# Side-chain replacements in an antibody Fv modelled against a Fis family protein

The target is a putative Fis family transcriptional regulator from Mariprofundus ferrooxydans, possibly a single domain of it: MPDETRRQRVLVVDDDPVQLEYYMAVLESDYDVMTAHSINDAIEMLRRGTPVDALASDMYLGRGRSGIDLLAWVGEHQPDLITRFVIISGNPVVDTGAYSVRVIMKPVDPGELLQSVSMLLEQGPEQTITAG

The starting binder is an antibody Fv with a heavy and a light chain: VH: EVQLVESGGGLVQPGGSLRLSCAASGFIFPDDDDHWVRQAPGKGLEWVGLIFPYPDIKIYDPKFQDRATISADNSKNTAYLQMNSLRAEDTAVYYCARYDDHHFEYWGQGTLVTVSS VL: DIQMTQSPSSLSASVGDRVTITCRASRDTGFPLNWYQQKPGKAPKVLIYYASSLAEGVPSRFSGSGSGTDYTLTISSLQPEDFATYYCLQFVKGQFTFGQGTKVEIK

The two are predicted to dock like this:
């Protein structure tokens, strides 16, 4: 049998604790789910070298910070994760800046979340053209 | 305007059951989480649990998990709390509440359950 | 499982007094604490979220501070409408836990 015993790890970032429980409950049967409740906590986990296979971040992370700010940090410091990143937004118009990433609309459908994460994890490394 | 209205309280015998309703109005989408919080007379607030009606995810405080069931009917914009094997310490005002903007923004008026022989 | 301890359990104060209520969590949960006010016969009302952010419509005499395990609610100059019971609220691992409450009474 191929070695598929390691569960892939998904980091979910949202400053709303109830929303984090929702995402965890949807994802935990398929993935090893980690949560961060702020951009600083997410960055600290990533900077520390915590293995993360995919990221899902809410668009608004409180205190004037956003999922786009996290995306920009990832692009600068761990660019291999850009193809493994999805934004969750209640706004249908999302400017993701220099990077093209998938956007999930709120309210978050469980099937859509699972499918989006599955698609992220199936992607190989891609070169991302920086716009500027 | 968001409104939450609990109903179904009253006098219940020990060992009996309660079934409370929380009817919501003023929400556009029925998939919002619903929480139950209770307060015994002269005592503090106690969180019982929550439901995300879609896809029917329920989370309870462990002290209630064996005898409480939270459910929802999105077509009626209503959540329910069922508790069985009631005891005197279950006498309380039961509130439903919605968590929004990082706190419990919306609360019902509460419904009183009295467990007494 | 987290324990939330408020101090004091009750206090007596006069209009104009500065009132300080503390809430201690048994451990750091990572989530900032909320404060709620409850008047007799009414549902609770949020005062403070994120430990220190004032909820909409709440008077500026209310303030919150603290982090980690120790949090404080302060009323800078107590008003007649502030005689109530105050609760802190914390979240950890899918559960909400209220403190036991602090009753603020007229001296």
């Amino acid at each position: 049998m191929p070695d598929e015993t390691r569960r892939q790890r998904v980091l979910v970032v949202d400053d709303d604790p109830v929303q984090l429980e929702y995402y965890m409950a949807v994802l935990e049967s398929d993935y090893d789910v980690m949560t961060a409740h702020s951009i600083n906590d997410a960055i600290e986990m990533l900077r520390r070298g915590t293995p993360v296979d995919a990221l899902a971040s809410d668009m608004y992370l409180g205190r004037g910070r956003s999922g786009i700010d996290l995306l920009a940090w990832v692009g600068e410091h761990q660019p291999d994760l850009i193809t493994r990143f999805v934004i969750i937004s209640g706004n249908p118009v999302v400017d993701t800046g220099a990077y093209s990433v998938r956007v999930i609309m709120k309210p978050v459908d469980p099937g859509e979340l699972l499918q989006s994460v599955s698609m992220l994890l199936e992607q190989g490394p891609e070169q991302t053209i920086t716009a500027g | 305007e968001v409104q939450l209205v609990e109903s179904g309280g009253g006098l219940v015998q020990p060992g009996g059951s309660l079934r409370l309703s929380c009817a919501a109005s003023g929400f556009i989408f029925p998939d919002d989480d619903d929480h139950w919080v209770r307060q015994a007379p002269g005592k503090g607030l106690e969180w019982v649990g929550l439901i995300f009606p879609y896809p029917d995810i329920k989370i309870y405080d462990p002290k209630f998990q064996d005898r409480a069931t939270i459910s929802a009917d999105n077509s009626k914009n209503t959540a329910y709390l069922q508790m069985n094997s009631l005891r005197a310490e279950d006498t309380a005002v039961y509130y439903c509440a919605r968590y929004d903007d990082h706190h419990f923004e919306y609360w019902g008026q509460g419904t009183l359950v009295t467990v007494s022989s | 499982d987290i324990q939330m301890t408020q101090s004091p359990s009750s206090l007596s104060a006069s209009v104009g007094d500065r009132v300080t209520i503390t809430c201690r969590a048994s451990r750091d949960t990572g989530f900032p604490l909320n404060w709620y006010q409850q008047k007799p016969g009414k549902a609770p009302k949020v005062l403070i979220y994120y430990a220190s952010s004032l909820a909409e419509g709440v008077p500026s005499r209310f303030s919150g501070s603290g982090s980690g395990t120790d949090y404080t609610l302060t009323i800078s100059s107590l008003q007649p409408e502030d005689f109530a019971t105050y609760y802190c609220l914390q979240f950890v691992k899918g559960q909400f836990t209220f403190g036991q409450g602090t009753k603020v009474e007229i001296k």

The target site combines helical residues, including P17, V18, E21, Y22, A25 and P110, with loop residues such as D15, D16, H37, R63 and P107 to D109. It thus offers nonpolar surface interspersed with acidic side chains.

Numbering is sequential along each chain. Each variant is built from and compared with the parent, the best design up to that point. All structures and binding effects are model predictions, and experiments might show something different.

## Heavy-chain Y54L and light-chain F91M

The predicted effect of heavy-chain Y54L with light-chain F91M is strongly negative. In the parent, heavy-chain Y54 in CDR-H2 rests against target P110, and light-chain F91 in CDR-L3 against target P17 and E21. The variant cannot be placed reliably on the target. Losing aromatic surface on both chains may be responsible, but the replacements cannot be judged separately.

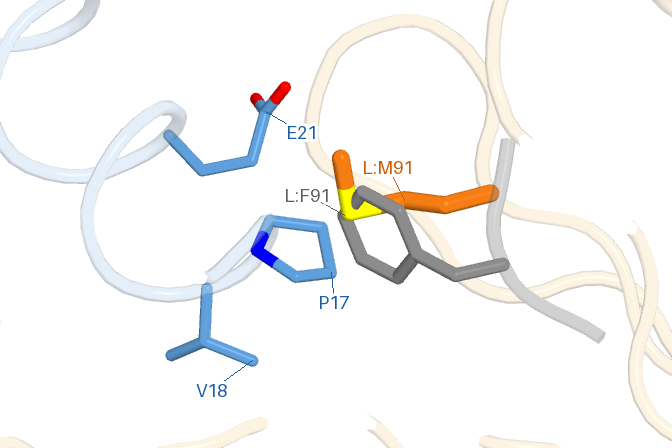
Light-chain F91M is shown with the old side chain in gray, the new one in orange and target P17, V18 and E21 in blue. Throughout, dashed lines are the polar contacts of just the one model drawn; the discussion ignores those that don't recur across predictions.

## Heavy-chain P55G and light-chain V92D

Together, heavy-chain P55G and light-chain V92D have a positive predicted effect, and this variant becomes the parent. The CDR-H2 proline lies against target Y22 and P110, whereas glycine only grazes P110. Neighbouring heavy-chain Y54, however, now reaches target P107 and V108, perhaps because glycine lets the loop settle differently. Light-chain position 92 makes no lasting contact in either form, though a contribution from it cannot be excluded.

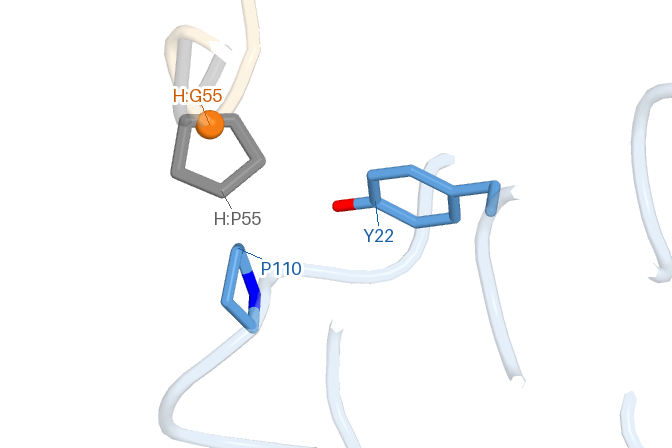
Heavy-chain P55G is shown with target Y22 and P110.

## Heavy-chain I59L and Y99E

For heavy-chain I59L with Y99E, the predicted effect is negative. Leucine retains little of the isoleucine's contact with target E21. In CDR-H3, the tyrosine covers target D16, P17 and V18, while glutamate merely brushes V18. Heavy-chain D33 and Y54 also lose contacts, although light-chain F91 gains target V18. Exchanging a ring for a negative charge near an acidic loop is a plausible cause, but the leucine may share the cost.

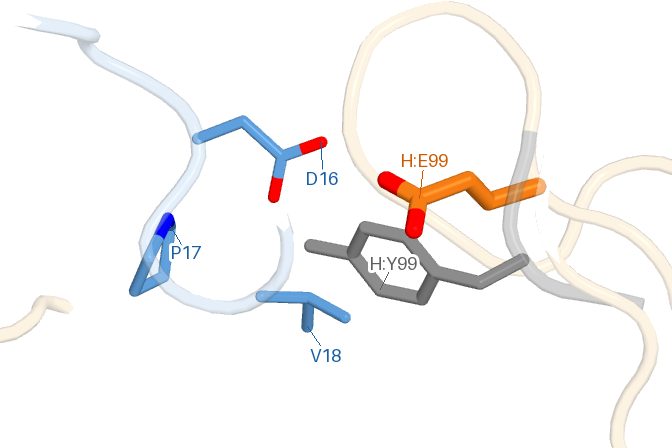
Heavy-chain Y99E is shown with target D16, P17 and V18.

## Heavy-chain H102N and light-chain Y50W

Heavy-chain H102N with light-chain Y50W is neutral in its predicted effect, so the parent stays. Both original residues, in CDR-H3 and CDR-L2 respectively, hydrogen bond to target D15. Asparagine only skims target D15 to P17, and tryptophan lies against target R63 instead. The new contact may offset the lost bonds, or those bonds may be worth little once the cost of displacing water is paid.

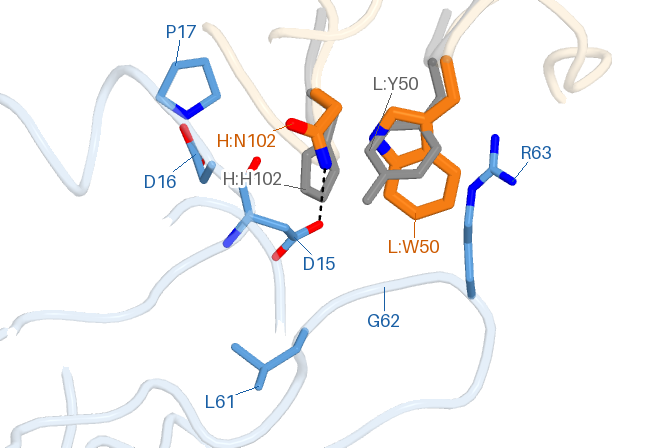
Light-chain Y50W and heavy-chain H102N are shown with target D15, D16, P17, L61, G62 and R63.

## Heavy-chain H102N and light-chain F31M

Pairing heavy-chain H102N with light-chain F31M gives no appreciable predicted effect, and neither is kept. Here asparagine preserves the hydrogen bond to target D15, though not the histidine's packing. In CDR-L1, methionine makes only glancing contact with target P17 and H37, where phenylalanine sits against these and L20. Neither ring appears essential.

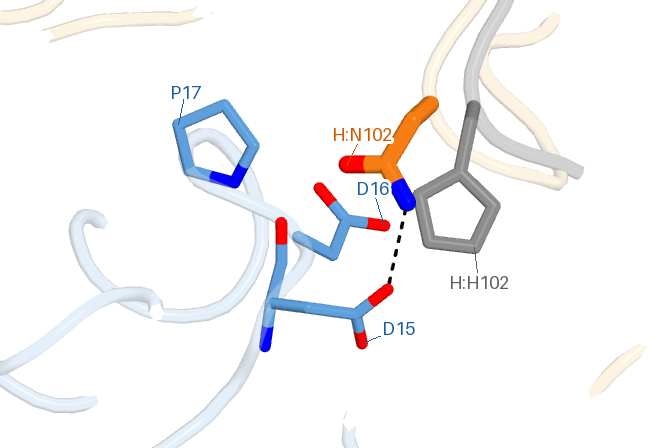
Heavy-chain H102N is shown with target D15, D16 and P17.

## Heavy-chain F52W

The predicted effect of heavy-chain F52W is neutral, and phenylalanine is retained. Both CDR-H2 side chains lie against target V18 and Y22. This nonpolar patch seems to accommodate the larger ring without offering it anything further.

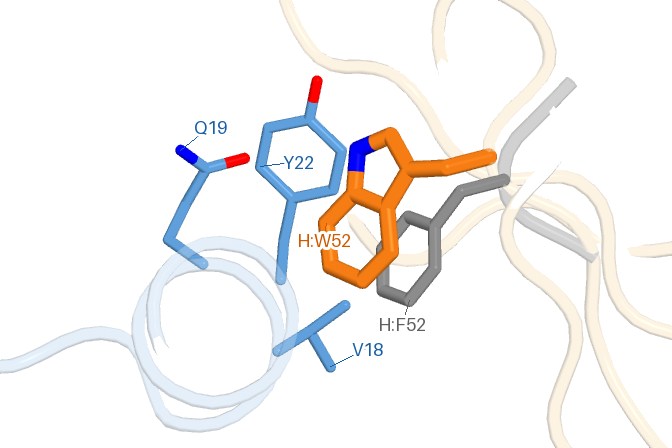
Heavy-chain F52W is shown with target V18, Q19 and Y22.

## Heavy-chain Y54I

Heavy-chain Y54I has a positive predicted effect and is carried forward. Tyrosine extends along target P107 to P110. Isoleucine keeps P107 and D109, gives up V108 and P110, and adds target Y22. A compact, branched hydrocarbon probably fits better between the target's aromatic ring and proline, so the quality of the fit may matter more than its extent.

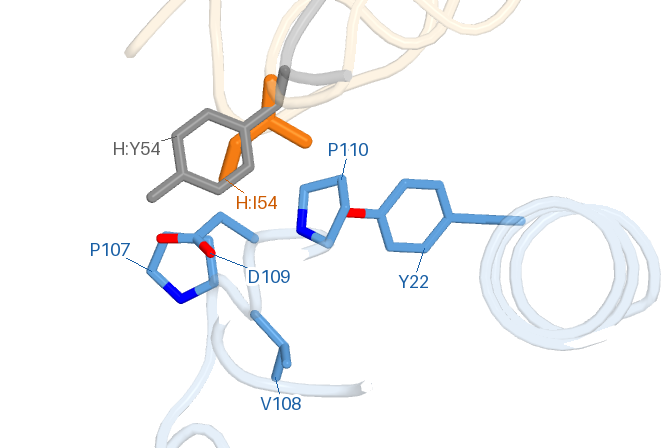
Heavy-chain Y54I is shown with target Y22 and P107 to P110.

## Light-chain P32Y

With light-chain P32Y, the predicted effect is negligible, and the parent is unchanged. The CDR-L1 proline has no persistent contact, while tyrosine reaches target P17 and H37, and light-chain Y50 gains a hydrogen bond to the backbone of target D15. Meanwhile, light-chain F31 loses target P17, and light-chain G30 loses its backbone hydrogen bond to target H37. The gains and losses seem to cancel.

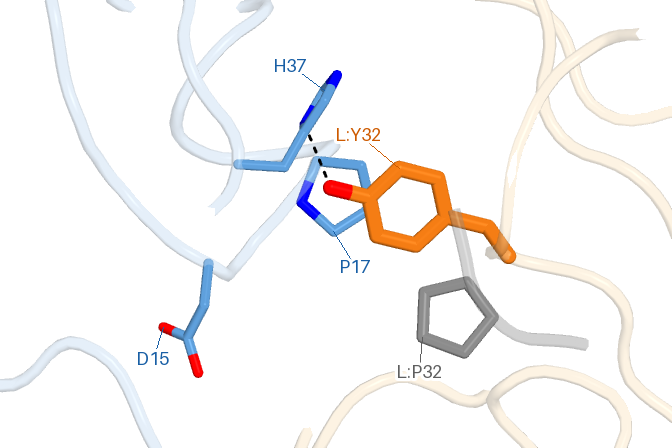
Light-chain P32Y is shown with target D15, P17 and H37.

## Heavy-chain I59K

A negative predicted effect follows from heavy-chain I59K. Lysine preserves this CDR-H2 position's packing with target E21 and adds a salt bridge, so the contacts alone do not explain the result. An exposed ion pair may fail to repay the cost of desolvating and ordering a long, flexible side chain.

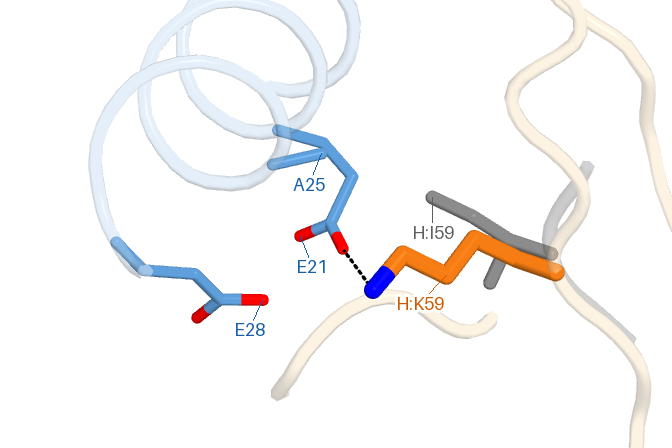
Heavy-chain I59K is shown with target E21, A25 and E28.

## Heavy-chain D31S

Heavy-chain D31S is essentially neutral in its predicted effect and is not adopted. The CDR-H1 aspartate touches target P107, whereas the smaller serine has no regular partner. That contact probably contributes little, as is reasonable for a charged group beside a nonpolar ring.

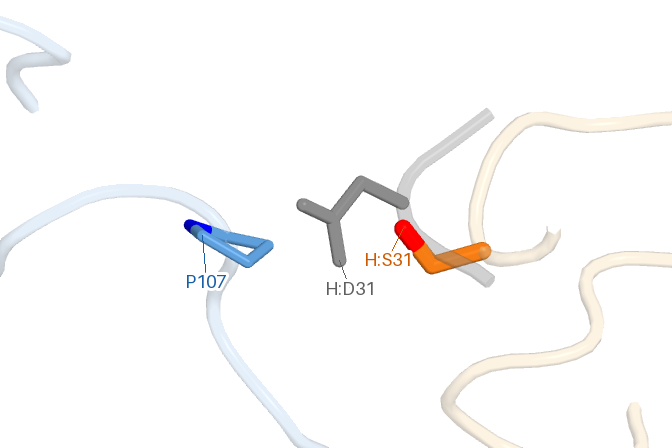
Heavy-chain D31S is shown with target P107.

## Heavy-chain I54T

The predicted effect of heavy-chain I54T is negative. Isoleucine's packing with target Y22, P107 and D109 gives way to faint contacts across the same region. Heavy-chain I59 loses target E21, and heavy-chain D101 comes close to the like charge of target D16. New contacts from heavy-chain P30 to target P107 and light-chain Y50 to target R63 do not make up the difference. Threonine shares isoleucine's branching, which suggests that nonpolar bulk is what is missed.

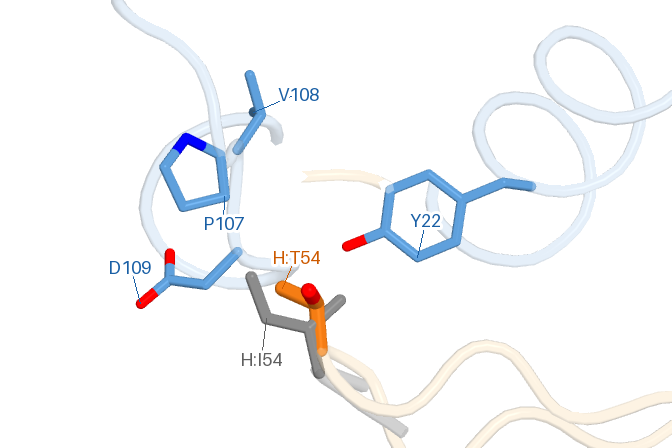
Heavy-chain I54T is shown with target Y22, P107, V108 and D109.

## Light-chain G30H and G94K

Light-chain G30H with G94K produces no clear predicted effect, so both glycines remain. Histidine keeps the backbone hydrogen bond to target H37 and adds packing against it. In CDR-L3, lysine trades the glycine's backbone hydrogen bond to target E21 for packing and a salt bridge. Again, pairing a lysine with E21 brings no evident advantage.

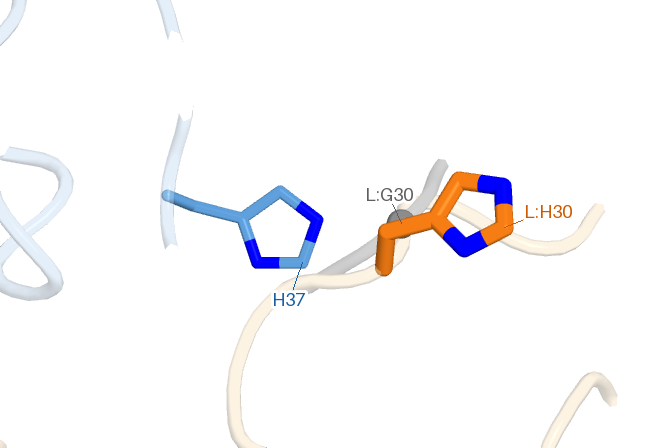
Light-chain G30H is shown with target H37.

## Light-chain F31T

For light-chain F31T, the predicted effect is neutral, and the parent stands. Threonine holds target H37 but lets go of P17 and L20. Light-chain P32 picks up target P17 and light-chain F91 gains target V18, while heavy-chain D33, heavy-chain Y99 and light-chain G30 lose contacts. This redistribution may explain why the ring is dispensable.

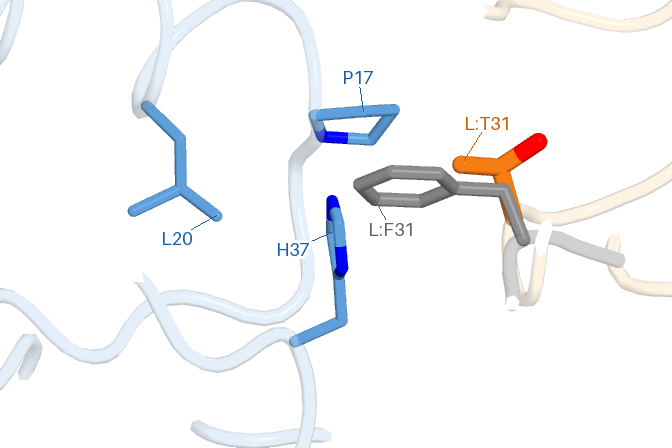
Light-chain F31T is shown with target P17, L20 and H37.

## Heavy-chain D34M and E105D

Heavy-chain D34M with E105D has a positive predicted effect, making this variant the parent. Neither position, in CDR-H1 and CDR-H3 respectively, holds a contact with the target before or after. Nearby, heavy-chain Y99 and the backbone of heavy-chain H102 gain hydrogen bonds to target D16, and light-chain F91 gains target V18. Heavy-chain D33 loses V18, Y99 loses P17, and H102 loses a hydrogen bond to D15.

The benefit is presumably indirect. Position 34 usually points into the antibody core, where methionine would suit better than aspartate and could reposition the loops, but neither replacement is tested alone.

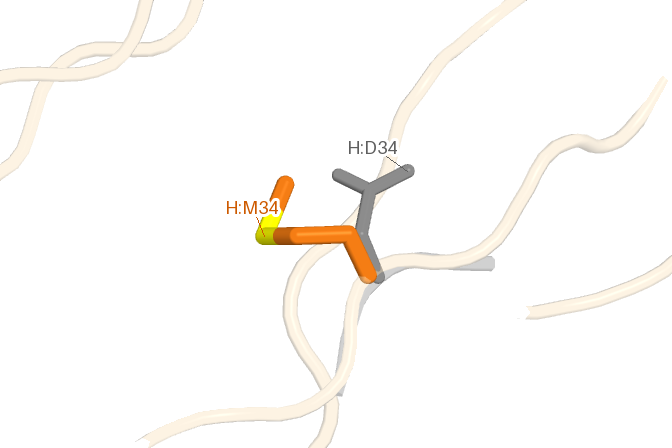
Heavy-chain D34M is shown, with no target residue close enough to be drawn.

## Light-chain F31Y and G94P

Combining light-chain F31Y and G94P gives a negative predicted effect. Tyrosine keeps target P17 and adds H37. Proline rests against target E21 but, lacking an amide hydrogen, cannot donate the glycine's backbone hydrogen bond. Light-chain F91 also loses target V18. A restored bond from light-chain G30 to target H37 and a salt bridge from light-chain K93 to target E21 fail to compensate. Given the earlier tolerance at position 31, proline is the likelier cause.

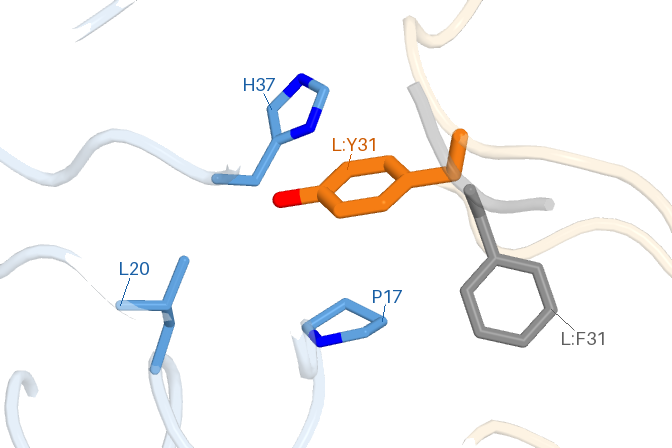
Light-chain F31Y is shown with target P17, L20 and H37.

## Light-chain P32Y and G94P

The predicted effect of light-chain P32Y with G94P is strongly negative. Tyrosine contacts target P17 and H37 and hydrogen bonds to the backbone of D15, while light-chain F31 loses P17. Proline again forfeits the backbone bond to target E21, and light-chain F91 loses E21 too. P32Y alone is neutral in an earlier parent, so suspicion falls on G94P or the combination. Since the variant with lysine at 94 loses the same bond without a net penalty, proline's rigidity may matter more than the bond itself.

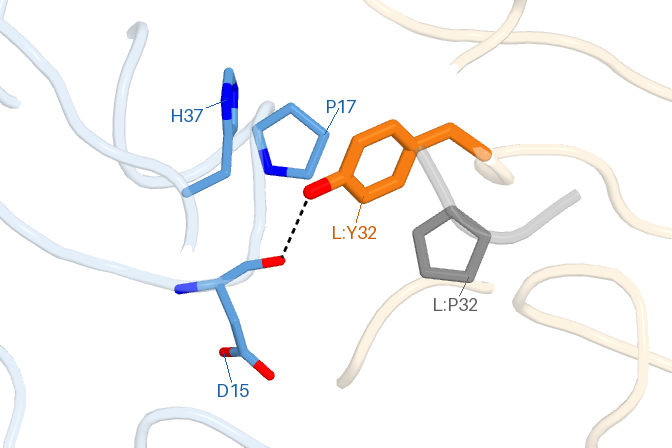
Light-chain P32Y is shown with target D15, P17 and H37.

## The resulting design

The best design carries heavy-chain D34M, Y54I, P55G and E105D, together with light-chain V92D. Its interface is modelled with confidence, and its predicted binding is far better than that of the starting Fv.

Its sequence is: VH: EVQLVESGGGLVQPGGSLRLSCAASGFIFPDDDMHWVRQAPGKGLEWVGLIFPIGDIKIYDPKFQDRATISADNSKNTAYLQMNSLRAEDTAVYYCARYDDHHFDYWGQGTLVTVSS VL: DIQMTQSPSSLSASVGDRVTITCRASRDTGFPLNWYQQKPGKAPKVLIYYASSLAEGVPSRFSGSGSGTDYTLTISSLQPEDFATYYCLQFDKGQFTFGQGTKVEIK

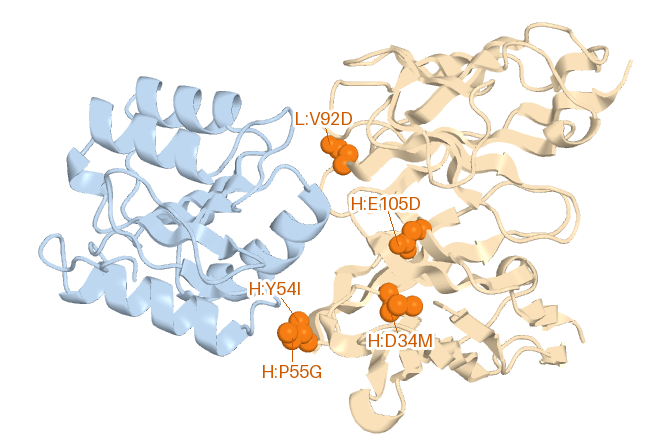
The whole final complex is shown with the target in pale blue, the binder in pale orange and the side chains that differ from the start as orange spheres.

## What the target asks of a binder

The predictions favor nonpolar coverage of the target's helical face and adjoining prolines. Aromatic side chains at heavy-chain 52 and 99 and light-chain 91 and 96 gather around target V18. Heavy-chain I57 and I59 cover target Y22, A25 and E21. The clearest single preference is at heavy-chain 54, where isoleucine against target Y22 and P107 outperforms tyrosine and threonine in a loop with glycine at 55.

At the acidic edge, the favored design offers uncharged hydrogen-bonding groups to target D15 and D16 through heavy-chain Y99 and H102 and light-chain Y50, although the last two tolerate replacement. Heavy-chain M34 with D105 seems to help from behind the interface, while position 31 on either chain is permissive.

The predictions argue against a small polar residue at heavy-chain 54 and lysine at heavy-chain 59. Less certainly, because they are tested only in pairs, they disfavor glutamate at heavy-chain 99, proline at light-chain 94, and heavy-chain Y54L combined with light-chain F91M. No variant that adds a salt bridge to target E21 improves predicted binding, so close nonpolar fit and well-supported loops appear the better priorities.